# Nanobody mutations at the interface with a 10 kDa heat shock protein

The target is the mitochondrial 10 kDa heat shock protein from Neoptera.

Target sequence: MASVATKFRPLFDRVLVKRLDAVKQSKGGIMLPESASKKIREATVIAVGPGARNQDGKPVPIDVNVGDRVLLPEYGGTAIQLDDDDSYTIFKESELLAKVE

Starting nanobody (VHH), numbered sequentially: QLQLVESGGGLVQAGGSMRLSCAASGSISTGLMGWHRQAPGKQRELVAAIVADVTMYDDSVKGRFTISRDNTKNTVYLQMNSLKVEDTAVYYCARSDRGFGYWDYWGQGTQVTVSS

Computed backbone of the complex, before any changes:
């Protein structure tokens, strides 16, 4: 359980995401890396930071919202295990590829 | 402004169960919804949260409480099982559009009292 996850406050333009579960496609079959990567490369936004600072030191708000589904890059991000859950990752907003829905 | 109204609180014996409801005046399909509680003389603490299909719990309630929602009714629920006297508190429903530490909308609370 993620009492830490519920208190996690990303700094600047960082976004905490939870990768979608790939269980529907990886279990019981031979997984092509591309197929597994596509399923893992979608995530739900769990928390967003206040935004990067502009030249005046003020935050520029992040353009993703909690609850958005986003497409992740093939590489990057900082994986974090929160409690018993290892599907959390931190990205900068600029590293996210797209909002999906 | 989004309005949140809690209901379902009351008196229950230790070991019992209770379900709280939080009716929202608008959509809850996005954003972070959470249940907080505040016991007398203590700080308000988050006990459960839900965003999309992700649920999160404080260690003190893990395995006993379940947060859920019905987006068609704009309602969030907290099912509380195996209640203990230390669960006695005012329970608040809250919403955040930006995540932890940014709880922008709060209900007025519902009292839950667990008797031994």
């Amino acid at each position: 359980m993620a009492s830490v996850a519920t208190k996690f406050r990303p700094l600047f333009d960082r976004v905490l995401v939870k990768r979608l579960d790939a269980v529907k496609q990886s279990k019981g079959g031979i997984m092509l890396p591309e197929s597994a990567s596509k399923k893992i490369r979608e995530a739900t936004v769990i928390a967003v930071g206040p935004g990067a600072r502009n030249q005046d030191g003020k935050p520029v708000p992040i353009d993703v919202n909690v609850g958005d589904r986003v497409l992740l890059p093939e590489y990057g991000g900082t994986a974090i295990q929160l409690d018993d859950d290892d599907s959390y990752t931190i990205f900068k907003e600029s590293e996210l590829l797209a909002k999906v829905e | 402004q989004l309005q949140l109204v809690e209901s379902g609180g009351g008196l229950v014996q230790a070991g019992g169960s209770m379900r709280l409801s939080c009716a929202a005046s608008g959509s809850i399909s996005t954003g972070l919804m959470g249940w907080h509680r505040q016991a007398p003389g203590k700080q308000r603490e988050l006990v459960a949260a839900i965003v999309a299909d992700v649920t999160m719990y404080d260690d003190s309630v893990k395995g006993r409480f379940t947060i859920s929602r019905d987006n068609t009714k704009n309602t969030v629920y907290l099912q509380m099982n195996s209640l203990k006297v230390e669960d006695t508190a005012v329970y608040y429903c809250a919403r955040s559009d930006r995540g932890f530490g940014y709880w922008d909308y709060w209900g007025q609370g519902t009292q839950v009292t667990v008797s031994s």

All structures here are computed rather than measured, so every effect on binding is a prediction.

## Y102→W

In CDR3 of the starting nanobody, the initial template, Y102→W leaves predicted affinity about the same. The tyrosine grazes target V48, whereas the larger indole rests against target R9. That contact brings no evident benefit, and the template keeps Y102.

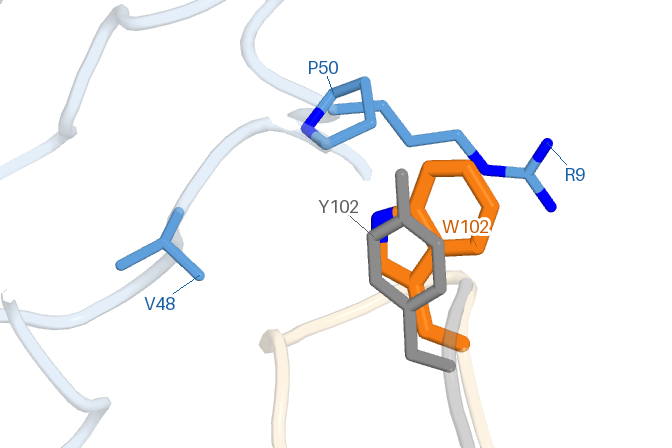
Y102→W beside target R9, V48 and P50, with the old side chain gray, the new one orange and target residues blue. Only one of the repeated predictions is pictured each time, with dashes for its possible hydrogen bonds; a bond that most other predictions lack is treated as absent in the text.

## D97→E

Predicted binding is essentially unchanged by D97→E in CDR3. Either acid only brushes target V66. Elsewhere, target R9 gains a hydrogen bond from the backbone of binder G101 and packing from binder Y102, but the mutation is not retained.

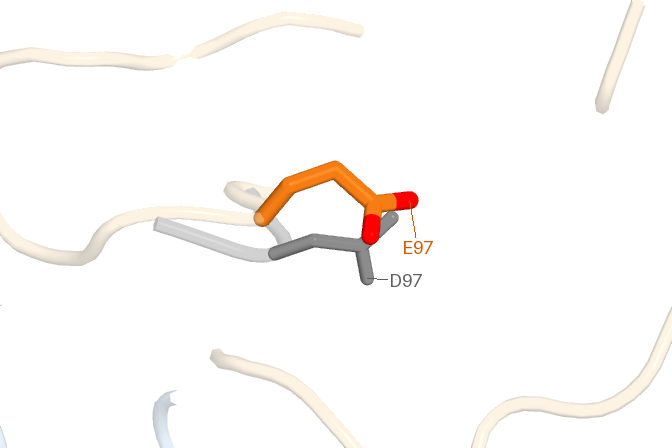
D97→E, with no target residue near enough to draw.

## V54→L

The CDR2 variant V54→L is predicted to bind about as well as the template. Valine lies against target K18 and I46, while leucine keeps only K18. The site appears to tolerate either aliphatic side chain, and V54 stays.

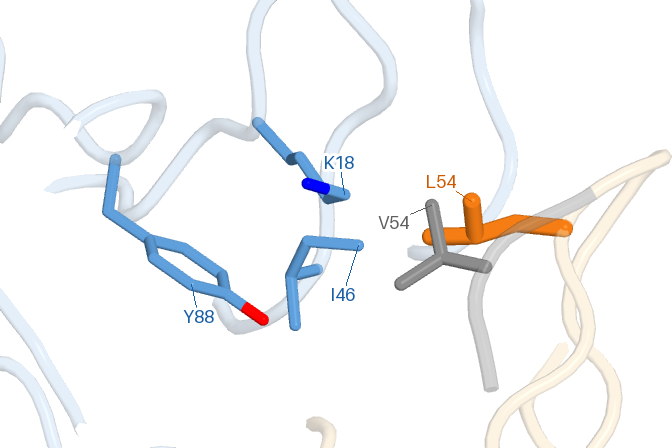
V54→L with target K18, I46 and Y88.

## Y57→L

With Y57→L in CDR2, predicted affinity holds steady. A marginal contact with target S3 gives way to an equally marginal one with target M1, suggesting that the ring contributes little. Binder G101 and Y102 again engage target R9, and the template is unchanged.

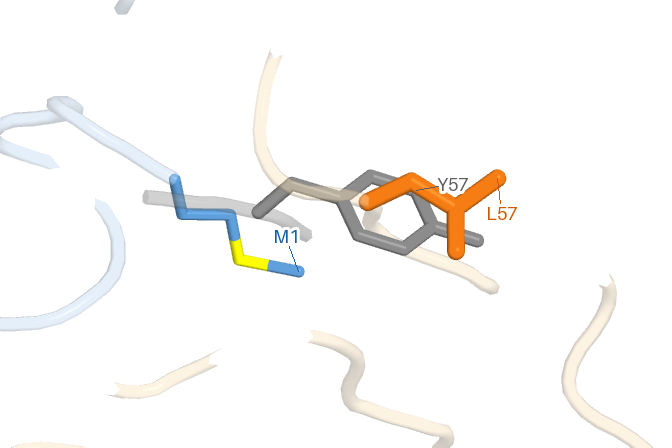
Y57→L near target M1.

## G101→Y

Predicted affinity rises with G101→Y in CDR3. Glycine scarcely reaches target R9, but tyrosine packs against R9 and P10 and hydrogen-bonds to the backbone of target V48. A ring with a polar tip seems to suit this patch, outweighing the lost contact between binder F100 and target A5. This variant becomes the template.

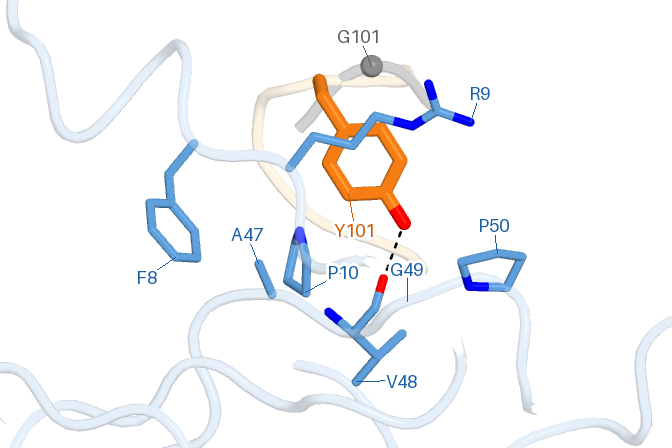
G101→Y among target F8, R9, P10 and V48.

## Y101→L

Y101→L is predicted to diminish binding. Leucine has neither the ring that covers target R9 and P10 nor the hydroxyl to bond with target V48. These losses may be responsible, although the variant cannot be reliably placed on the target. Y101 remains.

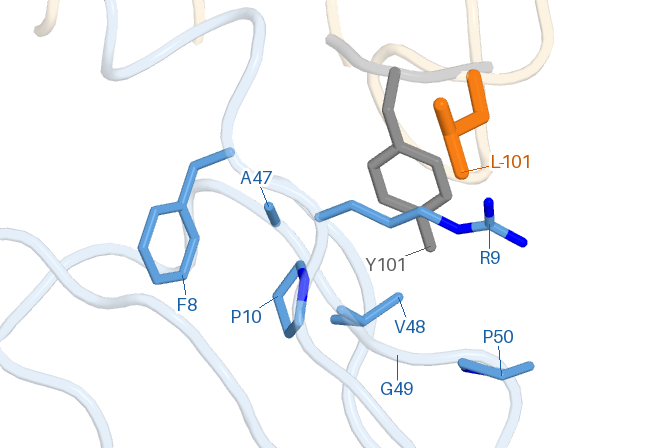
Y101→L with target R9, P10 and V48.

## D97→T

The CDR3 mutation D97→T makes little difference to predicted affinity. Threonine, like aspartate, skims target V48 and V66. Binder L32, M56 and D59 gain packing against target V66, Y88 and M1, respectively, while binder G31 loses its backbone hydrogen bond to target V66. These changes may offset each other, and D97 is kept.

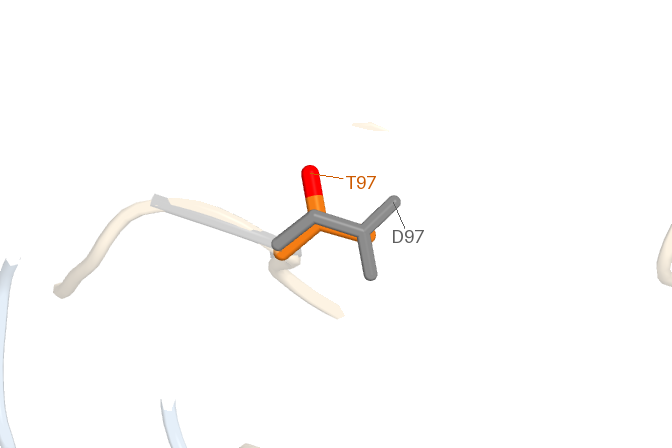
D97→T, with no target residue within drawing distance.

## F100→R

Predicted affinity falls sharply with F100→R in CDR3. Phenylalanine sits against target T6 and I46, whereas the arginine variant has no dependable modeled position. A long cationic side chain may fit poorly beside hydrophobic I46 and the target's K7. The mutation is dropped.

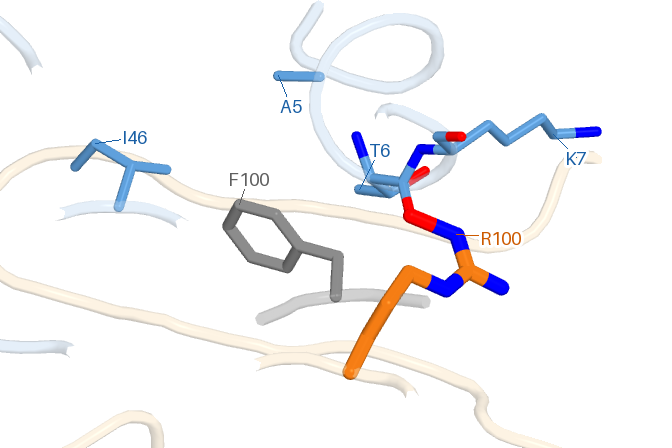
F100→R beside target A5, T6, K7 and I46.

## G99→A

The G99→A variant, in CDR3, is predicted to bind worse. Glycine lightly contacts target I46, A47 and V66, and with alanine the binding geometry becomes uncertain. The added methyl may crowd this surface or restrict the loop's backbone, so the template keeps glycine.

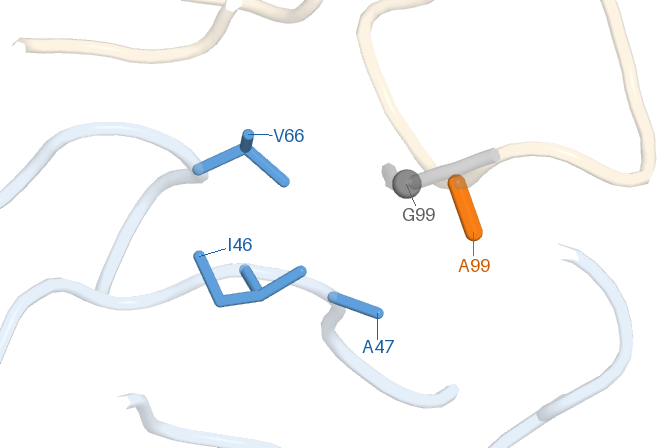
G99→A with target I46, A47 and V66.

## L32→R

In CDR1, L32→R is predicted to diminish binding greatly. Leucine makes only a glancing contact with target V66, too little to explain the loss, and no trustworthy arrangement emerges for arginine. Leucine may instead support the binding loops. It stays in the template.

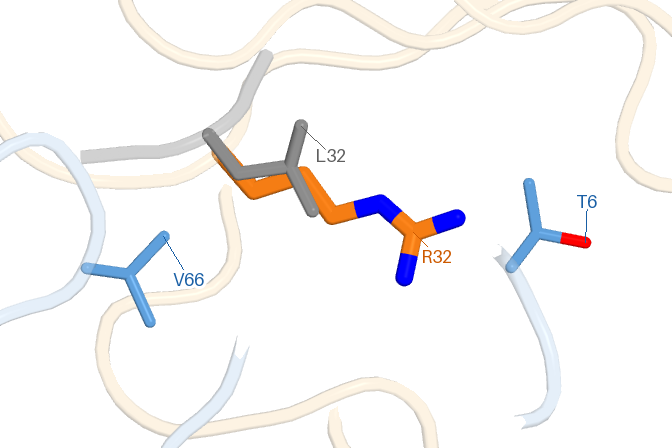
L32→R near target T6 and V66.

## Y101→D

Predicted affinity stays roughly level with Y101→D. A salt bridge to target R9 replaces the tyrosine's packing and hydrogen bond. Binder M56 gains contact with target T6, and binder D58 with target M1 and A2. Meanwhile, the backbone bonds from binder G31 and R98 to target V66 and V48 disappear, as does binder F100's contact with target I46. Charge pairing thus looks like an alternative to the ring, but Y101 is retained.

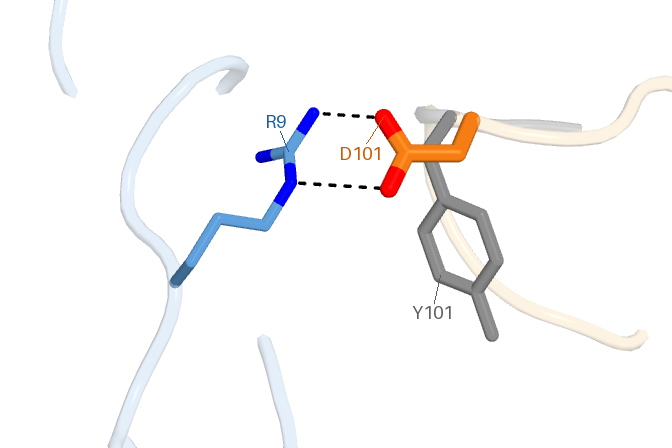
Y101→D with target R9, the old binder overlaid on the new pose.

## D97→M

D97→M has no appreciable effect on predicted binding. Faint contacts with target V48 and V66 are replaced by a hydrogen bond between the methionine backbone and that of V66. Acidic, small polar and hydrophobic residues all fare alike here, suggesting that the side chain matters little. The template is unchanged.

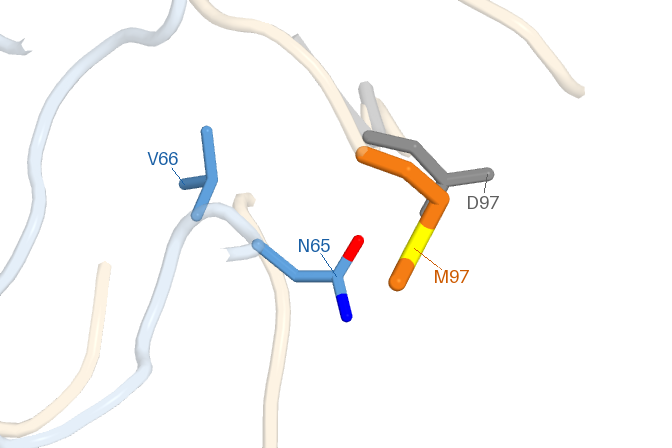
D97→M beside target N65 and V66.

## M56→F

The CDR2 mutation M56→F is predicted to boost binding. Methionine loosely borders target S3, A5, T6 and Y88, while phenylalanine settles against target I46. The rigid ring probably covers this hydrophobic residue better than a flexible chain does. F56 joins Y101 in the template.

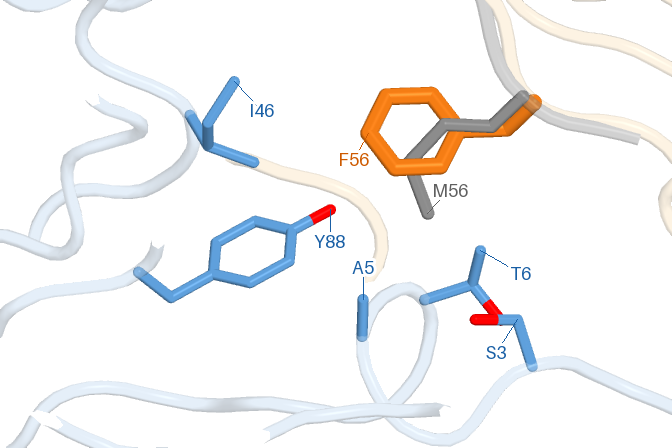
M56→F among target S3, A5, T6, I46 and Y88.

## G31→F

With G31→F in CDR1, predicted affinity falls. Glycine forms a backbone-to-backbone hydrogen bond with target V66, but phenylalanine makes no lasting contact. Its bulk may prevent the backbones from approaching, and new packing of binder T30 against target G67 apparently does not compensate. G31 is kept.

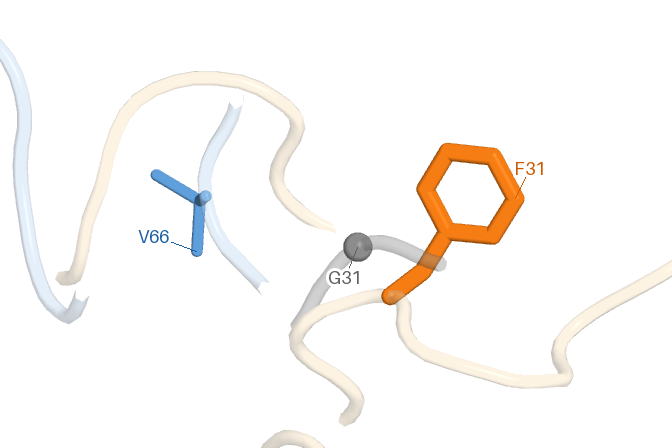
G31→F next to target V66.

## F100→K

The F100→K variant is predicted to bind far worse. The ring that contacts target T6 and I46 is removed, and the complex cannot be modeled with confidence. The parallel with arginine suggests that long, positively charged side chains are unsuitable here. Lysine is not carried forward.

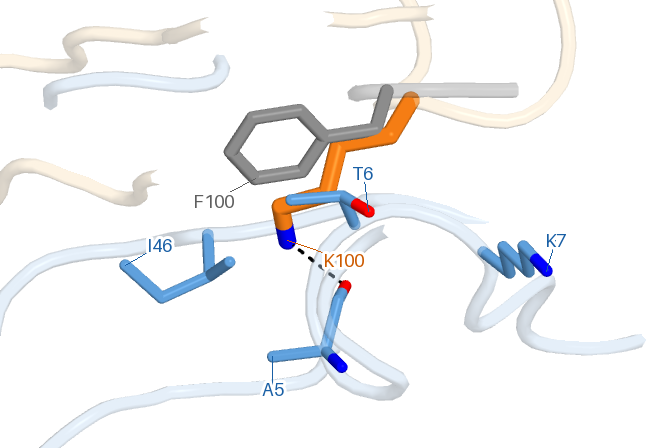
F100→K with target A5, T6, K7 and I46.

## S96→Y

S96→Y in CDR3 lowers predicted affinity. Serine just reaches target V66, whereas tyrosine finds no stable partner and the nanobody shifts. Binder L46, V54 and F56 gain contacts with target A2, I46 and A5, respectively. However, binder R98 loses its backbone bond to target V48, and binder F100 leaves target T6 and I46. The large ring may displace CDR3, and S96 remains.

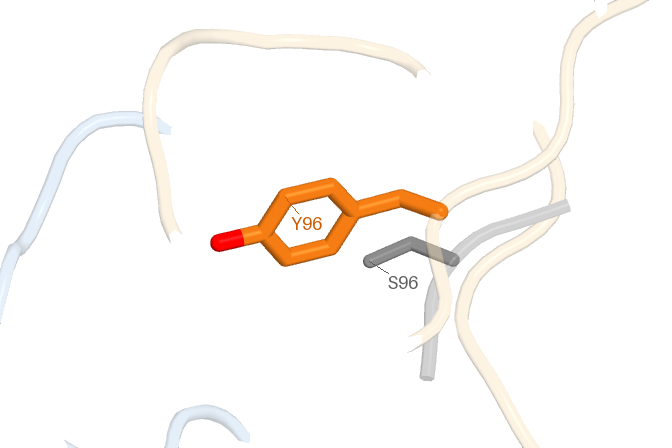
S96→Y, with no target residue close enough to show.

## F100→G

Predicted affinity rises markedly with F100→G. Side-chain packing against target T6 and I46 is exchanged for a backbone-to-backbone hydrogen bond with T6. Binder V54 now contacts target I46, and binder F56 adds target S3 and A5. Removing the side chain plausibly lets the loop approach more closely, which arginine and lysine would not allow. This variant becomes the template.

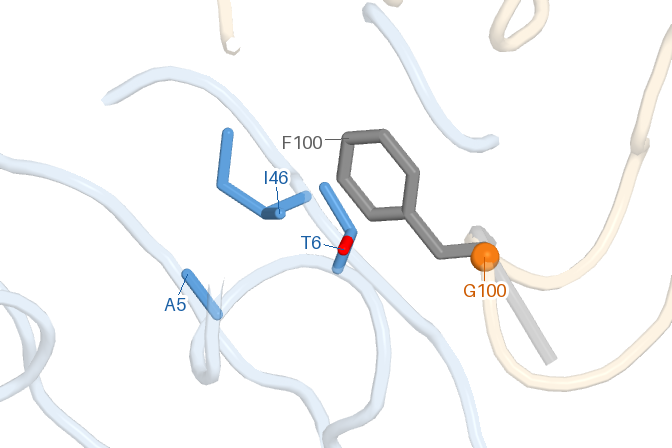
F100→G beside target A5, T6 and I46.

## S96→G

S96→G is predicted to diminish binding severely. Neither residue holds a consistent target contact, yet the nanobody moves. Binder T30 engages target G67 and binder V51 meets target I46, while binder G31, L46 and F56 lose their contacts with target V66, T6 and S3, respectively. Since both larger and smaller replacements shift the pose, serine may help shape CDR3. It is retained.

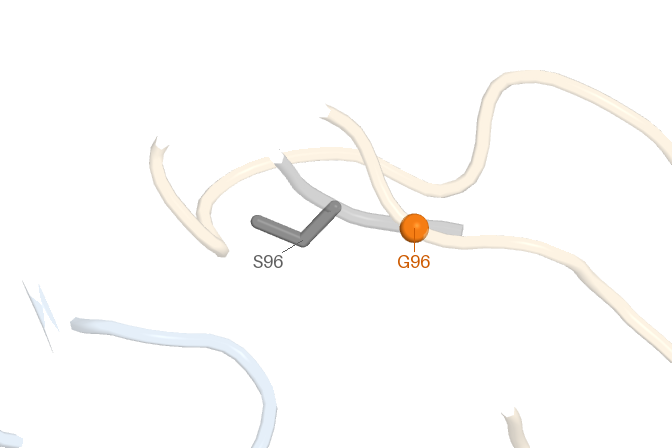
S96→G, with no target residue in drawing range.

## The final design

The best design overall combines M56→F, F100→G and G101→Y. It is predicted to bind far better than the starting nanobody, and its interface is modeled with confidence.

Final sequence: QLQLVESGGGLVQAGGSMRLSCAASGSISTGLMGWHRQAPGKQRELVAAIVADVTFYDDSVKGRFTISRDNTKNTVYLQMNSLKVEDTAVYYCARSDRGGYYWDYWGQGTQVTVSS

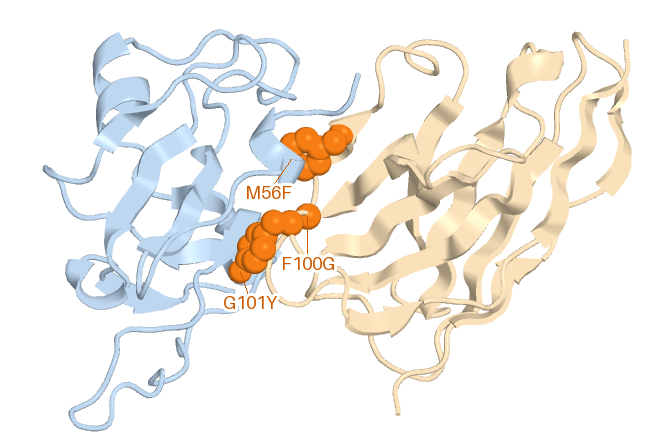
The final complex, with the target pale blue, the binder pale orange and the side chains that differ from the start as orange spheres.

## What the target favors

The predictions favor close backbone pairing, flanked by aromatic and aliphatic packing. Binder G31 pairs with the backbone of target V66, binder R98 with target V48, and binder G100 and Y101 with target T6. Binder D58 and D59 hydrogen-bond to the target's N-terminal backbone.

Among side chains, the models prefer phenylalanine at binder position 56, covering target S3, A5, T6 and I46. Position 101 suits tyrosine, which lies against target F8, R9 and P10 and bonds to V48, although aspartate does about as well in an earlier template. Binder L46, V51 and V54 supply aliphatic contacts, and the mutations tried at 54, 57, 97 and 102 change little.

Predicted binding is best with glycine at binder positions 31, 99 and 100, serine at 96 and leucine at 32. The changes to avoid are added bulk at 31 or 99, leucine at 101, tyrosine or glycine at 96, and long cationic side chains at 32 or 100.